# Editing an antibody Fv against a streptococcal thioesterase domain

The surface covered by this antibody consisted mostly of β-strands, bordered by loops and part of a helix, with hydrophobic side chains exposed among polar and charged ones. It belonged to a thioesterase domain-containing protein from Streptococcus.

Target sequence: MSDNHLHEIRVFENFDMVSFEKGHVIVTTEVVDKSLNYYGFAHGGYIFTLCDQISGLVSISTGFDAVTLQSSINYLKSGKLGDTLLIDGRCVHDGRTTKVVDVTVTNQLKQEVAKATFTMFVTGKRKDD

Starting Fv: VH: QVQLVQSGAEVKKPGASVKVSCKASGYTFTSHLINWVRQAPGQGLEWMGWILPGYELINYAQKVQGRVTMTADTSTSTAYMDLRSLRSDDTAVYYCARFDLKIYLGKREPTEVWGQGTTVTVSS VL: DIVMTQTPLSLSVTPGQPASISCKSSQSLNRGGIFKFLYWYLQKPGQPPQLLIYEVSNRYSGVPDRFSGSGSGTDFTLKISRVEAEDVGIYYCMQSKNTPYTFGQGTKVEIK

The two are predicted to dock like this:
Amino acid sequence: MSDNHLHEIRVFENFDMVSFEKGHVIVTTEVVDKSLNYYGFAHGGYIFTLCDQISGLVSISTGFDAVTLQSSINYLKSGKLGDTLLIDGRCVHDGRTTKVVDVTVTNQLKQEVAKATFTMFVTGKRKDD
Amino acid sequence: QVQLVQSGAEVKKPGASVKVSCKASGYTFTSHLINWVRQAPGQGLEWMGWILPGYELINYAQKVQGRVTMTADTSTSTAYMDLRSLRSDDTAVYYCARFDLKIYLGKREPTEVWGQGTTVTVSS
Amino acid sequence: DIVMTQTPLSLSVTPGQPASISCKSSQSLNRGGIFKFLYWYLQKPGQPPQLLIYEVSNRYSGVPDRFSGSGSGTDFTLKISRVEAEDVGIYYCMQSKNTPYTFGQGTKVEIK
């Protein structure tokens, strides 16, 4: 069991919130050893999970719970151990039933690491207090 | 240990500019906002804006927009606030600070650090 | 802009007696039902502000348990159960829900 070929991948262990505005959420995280694939680069699933979770926070910032209905992601540059990643999520469609969130991931050199779009399905309204 | 150390006091004439520095240590400089807050003599605290170093994401308070430039040098872990066209009512102590603005869903205590302050006096 | 209104603006307290400071915001300081954007600071003479209470009611590390915060929505209170000489200074509430971040006017606490 301890010798299997699947690696545990950790996300948001060192997460920091930059901005949490209505329809716009920005966070930073650092790429750590547990976020790497077998070749020593940030795992594609790690990057996707960052984007997916930020899309959920964007939905929360608009006052609603939502789940991911559909997404697409393009990986533009490898993430490396010790990189700081900035994940910028913006609600570009704030509908009653669905919200569409654009997400960009950039590194500390302002290079785009990934771009994604998420369609979120609204499951409920959140109380403000 | 997280520290913010600011440049020394400045005396300026109206119409001049001032550039205050804030050197950070003990944390990842590019992962946290640096806020600038000022306090005129005998007055309360006034937020001026923030910067996320390295990404040059910046938010200026409307009252100072157009006269302020906030920058950061990631190679020296130093943030700067440049205030132009100084007036006598810009006389204040200027602070840089790292606020942890929001706790993300966990039970982490924020880290709050203020610089020692930089006195800027604007007089003819 | 979110306006923060403190009362009283000045408070003179006999040592060992309680003190209470009110802060009212012009808007709710909650977003998404989870996040609470109200903070309390103490500024002692000649010093920068220091954080006392974060997210309405959580004491910052090193802050004595005689300090407590409470409230919700737009109405918040800082209480000091027994005022000591070291508690002298100006107390501010602050919101970080929306930029510009704004402070209350301050409440000066003195010893009688």

All structures and effects on binding were computed, not measured. Antibody residues are marked HC (heavy chain) or LC (light chain), unmarked residues belong to the target, and numbering is sequential along each chain. Each mutant was made from, and compared with, the incumbent: the best design up to that point.

## Mutant 1: HC Leu33→Phe

HC Leu33, in CDR-H1, rested against the strand residue Val18. With phenylalanine there, predicted binding was much weaker, and the starting design remained the incumbent. No reliable complex emerged, perhaps because a rigid ring needed more room than the strand allowed.

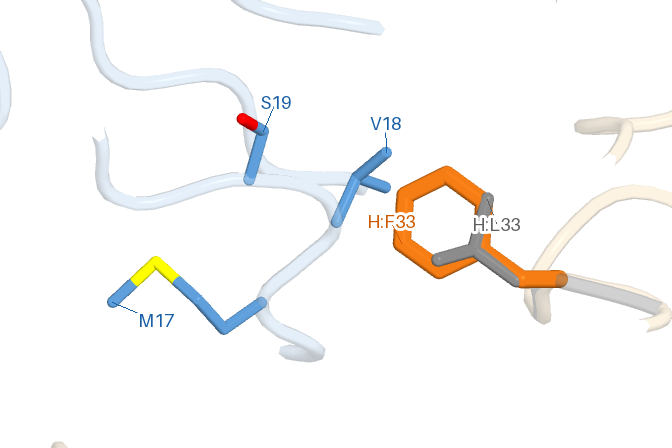
HC Leu33→Phe laid onto the incumbent's pose, with the old side chain gray, the new one orange, and target Met17, Val18 and Ser19 blue. The close-ups each come from a single predicted structure, whose polar contacts are dashed; a bond that most other predictions lack is treated as absent in the text.

## Mutant 2: HC His32→Lys and HC Leu33→Trp

These edits replaced HC His32, which lay against Asp16, and the leucine beside Val18. The pair was expected to reduce affinity sharply, and the antibody could not be placed with confidence. Lysine might complement an aspartate, so crowding by tryptophan seemed the likelier cause, although neither edit was tested alone.

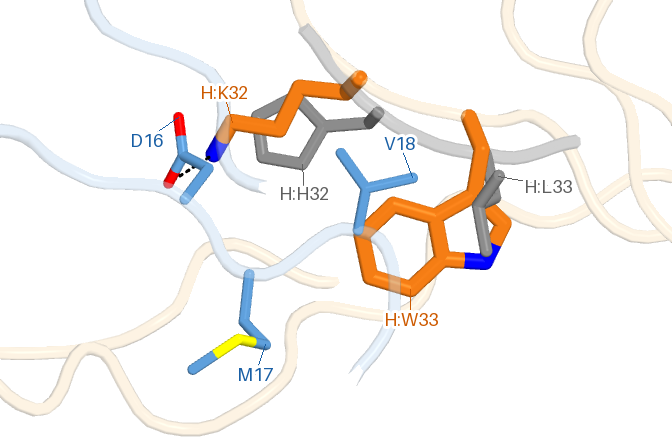
HC His32→Lys and HC Leu33→Trp beside Asp16, Met17 and Val18.

## Mutant 3: LC Gly33→Leu

In CDR-L1, LC Gly33 shared a backbone-to-backbone hydrogen bond with Lys127. The leucine mutant was expected to be a far weaker binder. Its binding mode was uncertain, but glycine permits turns and close approaches that other residues resist, and this loop may have needed that freedom.

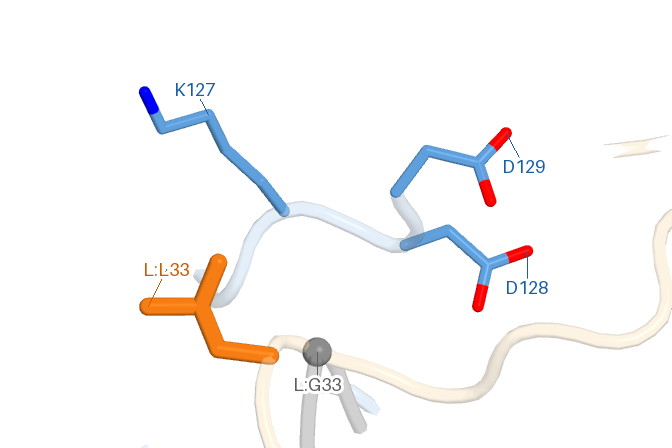
LC Gly33→Leu on the incumbent's pose, near Lys127, Asp128 and Asp129.

## Mutant 4: HC Arg108→Ser

HC Arg108, in CDR-H3, only grazed Glu13. Shortening it to serine left predicted binding about the same, and the edit was not kept. Serine made no lasting target contact, suggesting that the arginine had contributed little despite the opposite charge nearby.

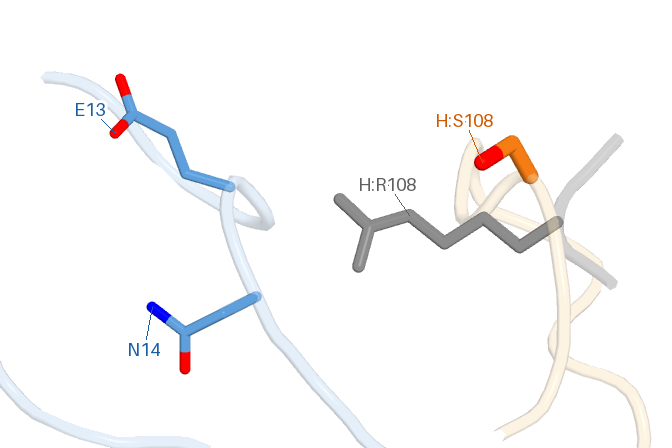
HC Arg108→Ser with Glu13 and Asn14.

## Mutant 5: LC Gly32→Glu

The backbone of LC Gly32 was hydrogen-bonded to Arg126. Glutamate here was expected to reduce affinity greatly, and no dependable pose was found. Any attraction to the arginine may have been outweighed by strain in the loop or repulsion from Asp128 and Asp129.

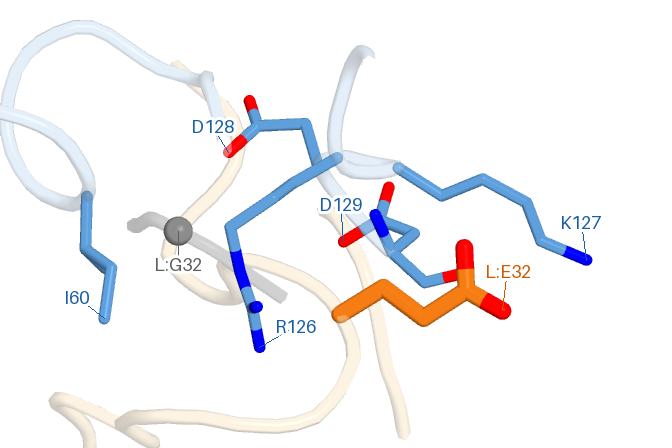
LC Gly32→Glu on the incumbent's pose, with Ile60 and the segment from Arg126 to Asp129.

## Mutant 6: LC Ile34→Leu

LC Ile34, which leaned on Arg126, was exchanged for its isomer leucine. Predicted binding hardly moved, so the incumbent stood. Leucine settled against Ile60 on the helix instead, apparently trading one packing contact for another of similar worth.

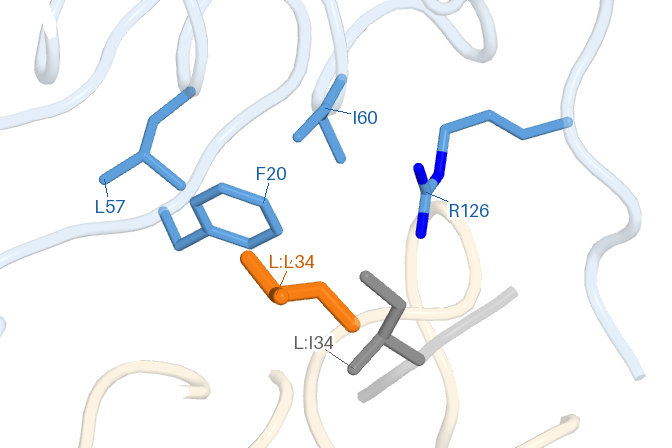
LC Ile34→Leu among Phe20, Leu57, Ile60 and Arg126.

## Mutant 7: LC Arg31→Tyr and LC Ile34→Leu

The same leucine edit beside Arg126 was combined with replacement of LC Arg31, which lay against Phe20 and hydrogen-bonded to its backbone. This mutant was expected to bind about as well as the incumbent and was set aside.

Tyrosine contacted Phe20, Ile60 and Ser61 and bonded to the Ser61 backbone, while leucine touched Ile60 and Arg126. Elsewhere, HC Leu52 lost contact with Val18. The gains and losses may have cancelled.

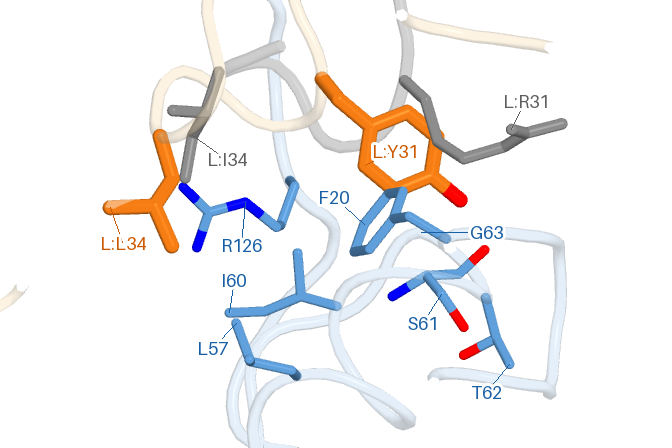
LC Arg31→Tyr and LC Ile34→Leu with Phe20, Ile60, Ser61 and Arg126.

## Mutant 8: LC Ile34→Tyr

An aromatic ring replaced the LC Ile34 side chain that met Arg126. Affinity was expected to stay much the same, and isoleucine was retained. Tyrosine found no stable partner, though HC Ile103 gained contact with Phe20. The packing against Arg126 thus seemed dispensable, or readily compensated.

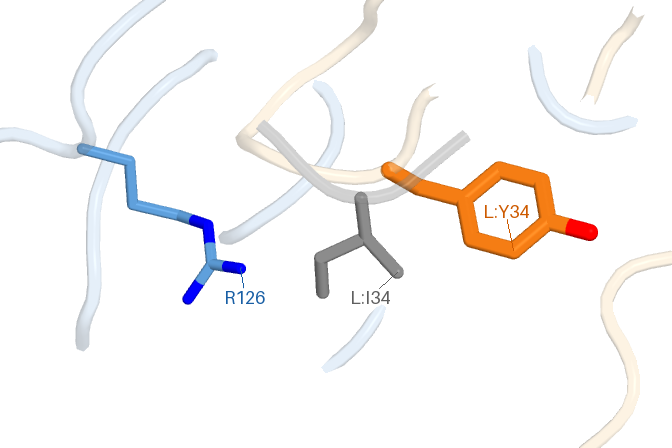
LC Ile34→Tyr near Arg126.

## Mutant 9: HC Leu52→Ser

HC Leu52, in CDR-H2, sat against Val18. With serine in its place, predicted binding was far weaker, and the model gave no trustworthy arrangement of the partners. A small polar side chain probably left this hydrophobic spot poorly covered.

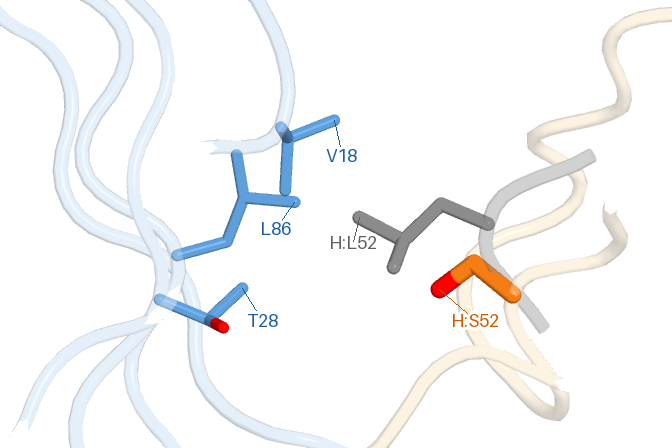
HC Leu52→Ser with Val18, Thr28 and Leu86.

## Mutant 10: HC Leu101→Asn and LC Asn30→Ser

HC Leu101, in CDR-H3, just brushed Val18, while LC Asn30, in CDR-L1, rested on Asp129. The double mutant was expected to be a stronger binder and became the incumbent.

HC Asn101 nestled against Met17 and hydrogen-bonded to its backbone through both main chain and side chain. LC Ser30 bonded to Asp128. HC Ser31 also gained a bond to Thr84, whereas HC Leu52 left Val18 and LC Ser28 lost its bond to Asp129. Satisfying exposed backbone groups on a strand plausibly helped, but the credit could not be divided between the edits.

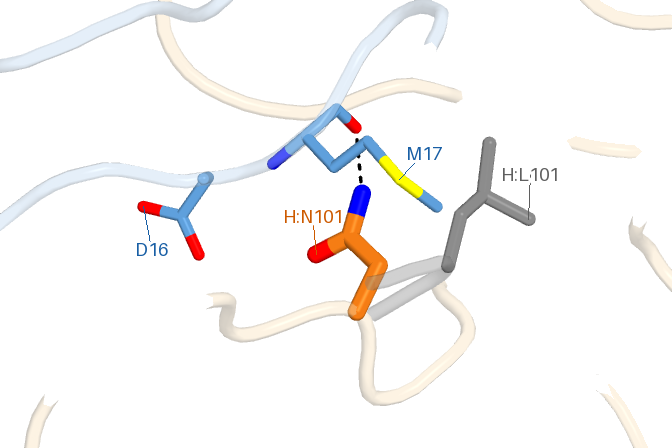
HC Leu101→Asn beside Asp16 and Met17, with the previous binder laid onto the new pose.

## Mutant 11: LC Ile34→Thr and LC Phe37→Tyr

In the new incumbent, LC Ile34 touched Ile60 and Arg126, and LC Phe37 lay against Met17 and Phe20. Introducing a hydroxyl at both positions was expected to reduce affinity severely. No convincing complex was obtained. Burying polar groups against hydrophobic residues is costly, and either edit or both could have paid that price.

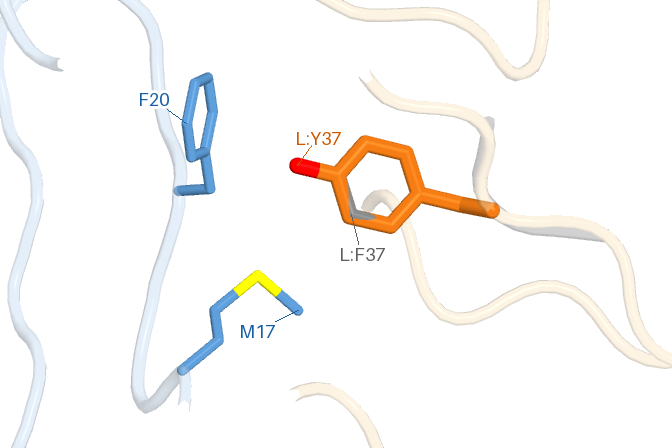
LC Phe37→Tyr on the incumbent's pose, next to Met17 and Phe20.

## Mutant 12: HC Glu56→Val

HC Glu56, in CDR-H2, formed a salt bridge with Lys110. Predicted binding was weaker with valine, so glutamate stayed. The short, uncharged side chain scarcely reached the lysine, and loss of the charge pair was the likely cause.

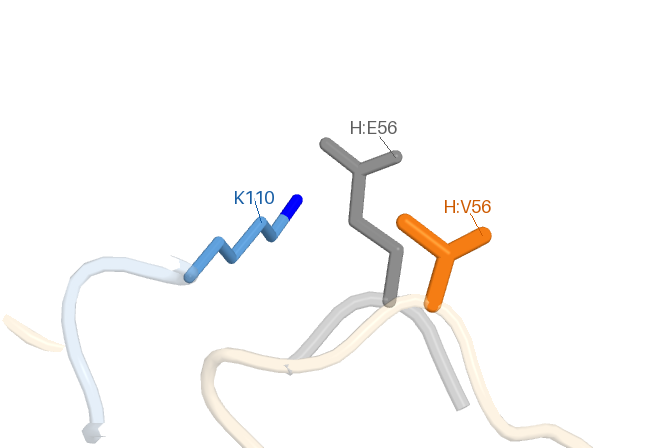
HC Glu56→Val with Lys110.

## Mutant 13: HC Tyr104→Lys

Lysine replaced HC Tyr104, a CDR-H3 residue that contacted Leu57 on the helix. The mutant was expected to be a comparable binder and was not adopted. Lysine had no persistent contact, while HC Leu105 picked up Phe15. Hydrogen bonds from HC Ser31 to Thr84 and from the HC Asn101 side chain to Met17 disappeared, so the new packing may have offset these losses.

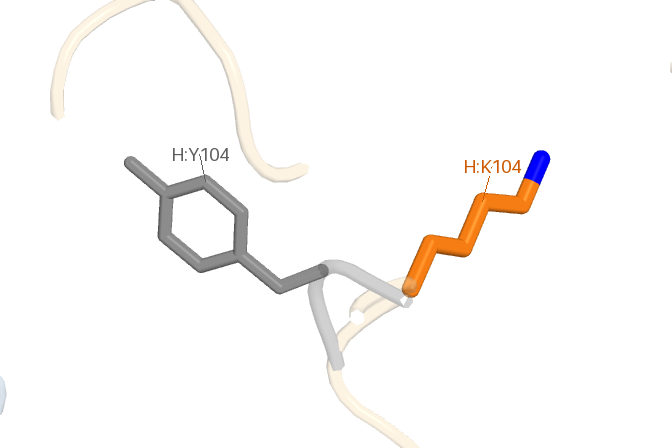
HC Tyr104→Lys with the incumbent laid onto the mutant's pose, and no target residue close enough to draw.

## Mutant 14: HC His32→Tyr and LC Gly32→Lys

These edits enlarged HC His32, which touched Asp16, and LC Gly32, whose backbone bonded to Arg126. Predicted binding was much weaker, with no well-defined pose. The edits were not separated, but losses with both glutamate and lysine at LC position 32 hinted that the trouble lay in adding a long side chain, whatever its charge.

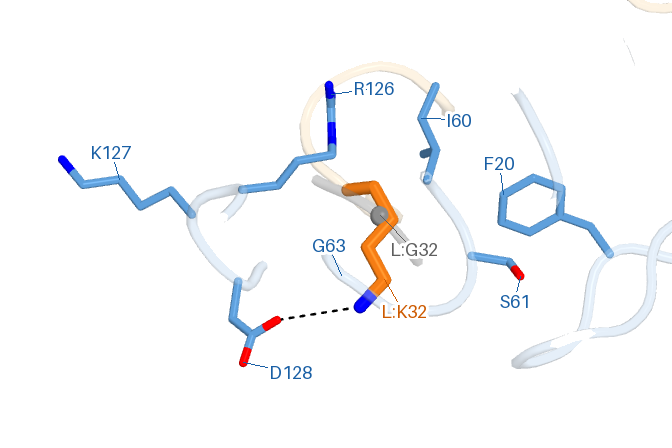
LC Gly32→Lys with surrounding residues including Phe20, Ile60, Arg126 and Asp128.

## Mutant 15: HC Tyr55→Gln

HC Tyr55, in CDR-H2, engaged a patch formed by Thr84, Leu86, Thr106, Asn107 and Gln108, through packing and hydrogen bonding to the target backbone. Glutamine was expected to leave affinity essentially unchanged, and the incumbent held.

It touched Leu86 and bonded to Thr106 and the Asn107 backbone, which apparently sufficed to replace the ring. That was despite loss of the HC Glu56 salt bridge and the HC Asn101 side-chain bond, and a like-charge approach of HC Asp100 to Asp16.

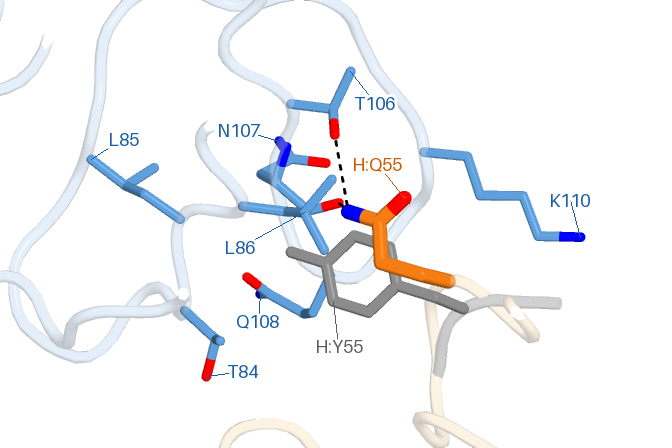
HC Tyr55→Gln with Thr84, Leu86, Thr106, Asn107 and Lys110.

## Mutant 16: HC Tyr55→Phe

This edit removed only the hydroxyl of HC Tyr55, the group that bonded to the backbone in that patch. It was expected to enhance affinity, and the mutant became the incumbent. The ring still lay against Thr84, Leu86, Asn107 and Gln108, now without hydrogen bonds. The hydroxyl may have cost more to strip of water than its bonds repaid.

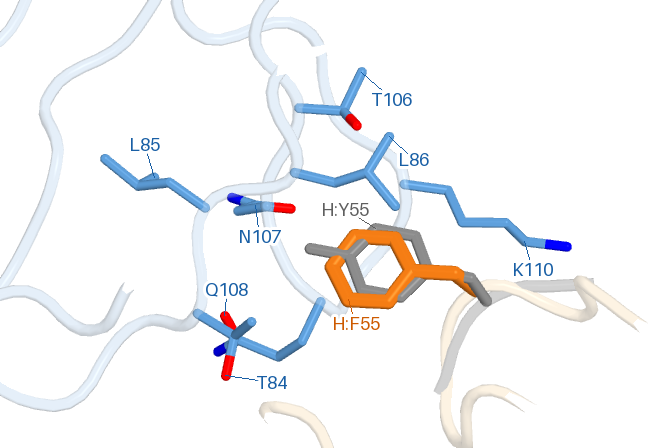
HC Tyr55→Phe with Thr84, Leu86, Asn107 and Gln108.

## Mutant 17: HC Phe55→Ser

Serine replaced the HC Phe55 ring that covered Thr84, Leu86, Asn107 and Gln108. The result was expected to be a much weaker binder, so phenylalanine was kept. Serine made only glancing contact with Lys110 and, unlike glutamine, was presumably too short to fill the site.

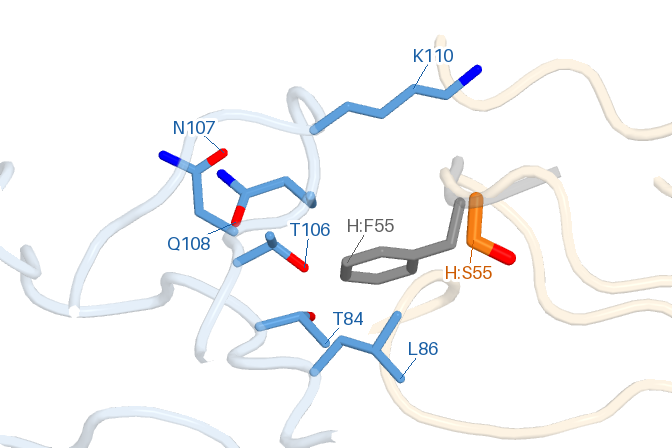
HC Phe55→Ser with Thr84, Leu86, Gln108 and Lys110.

## The final design

Mutant 16 was the best design overall, carrying HC Tyr55→Phe, HC Leu101→Asn and LC Asn30→Ser. Its predicted binding was far stronger than that of the starting Fv, and its interface was modelled with confidence.

Final Fv: VH: QVQLVQSGAEVKKPGASVKVSCKASGYTFTSHLINWVRQAPGQGLEWMGWILPGFELINYAQKVQGRVTMTADTSTSTAYMDLRSLRSDDTAVYYCARFDNKIYLGKREPTEVWGQGTTVTVSS VL: DIVMTQTPLSLSVTPGQPASISCKSSQSLSRGGIFKFLYWYLQKPGQPPQLLIYEVSNRYSGVPDRFSGSGSGTDFTLKISRVEAEDVGIYYCMQSKNTPYTFGQGTKVEIK

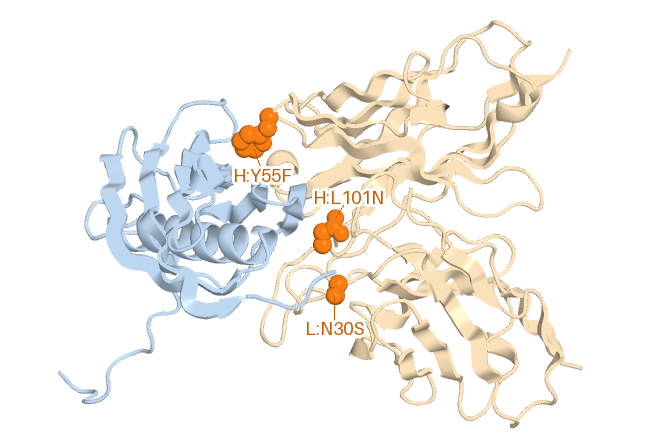
The final complex, with the target pale blue, the binder pale orange, and side chains that differ from the start as orange spheres.

## What this target wants from a binder

The predictions favored hydrophobic side chains of the right size over the strands: phenylalanine at HC position 55 against Leu86 and its neighbors, HC Leu33 beside HC Trp50 on Val18, and HC Leu52, which ended up on Thr28. LC Phe35 and LC Phe37 extended this cover to Phe20, Leu57 and Met17.

The favored polar contacts included backbone pairing by CDR-H3, with HC Asn101 on Met17 and HC Ile103 on Phe15, although the asparagine was only tested together with LC Ser30. An acid was preferred at HC position 56, opposite Lys110, while CDR-H1 supplied hydrogen bonds to Asp16, Thr28, Glu30 and Thr84. Glycine was favored at LC positions 32 and 33, beside the target's C-terminal tail.

The predictions argued against replacing those glycines with long side chains, putting aromatics at HC position 33, shrinking HC positions 52 or 55 to serine, or adding hydroxyls at LC positions 34 and 37 together. HC positions 104 and 108 tolerated the edits tried, as did LC positions 31 and 34 when given large nonpolar or aromatic residues, but none of those edits improved predicted binding.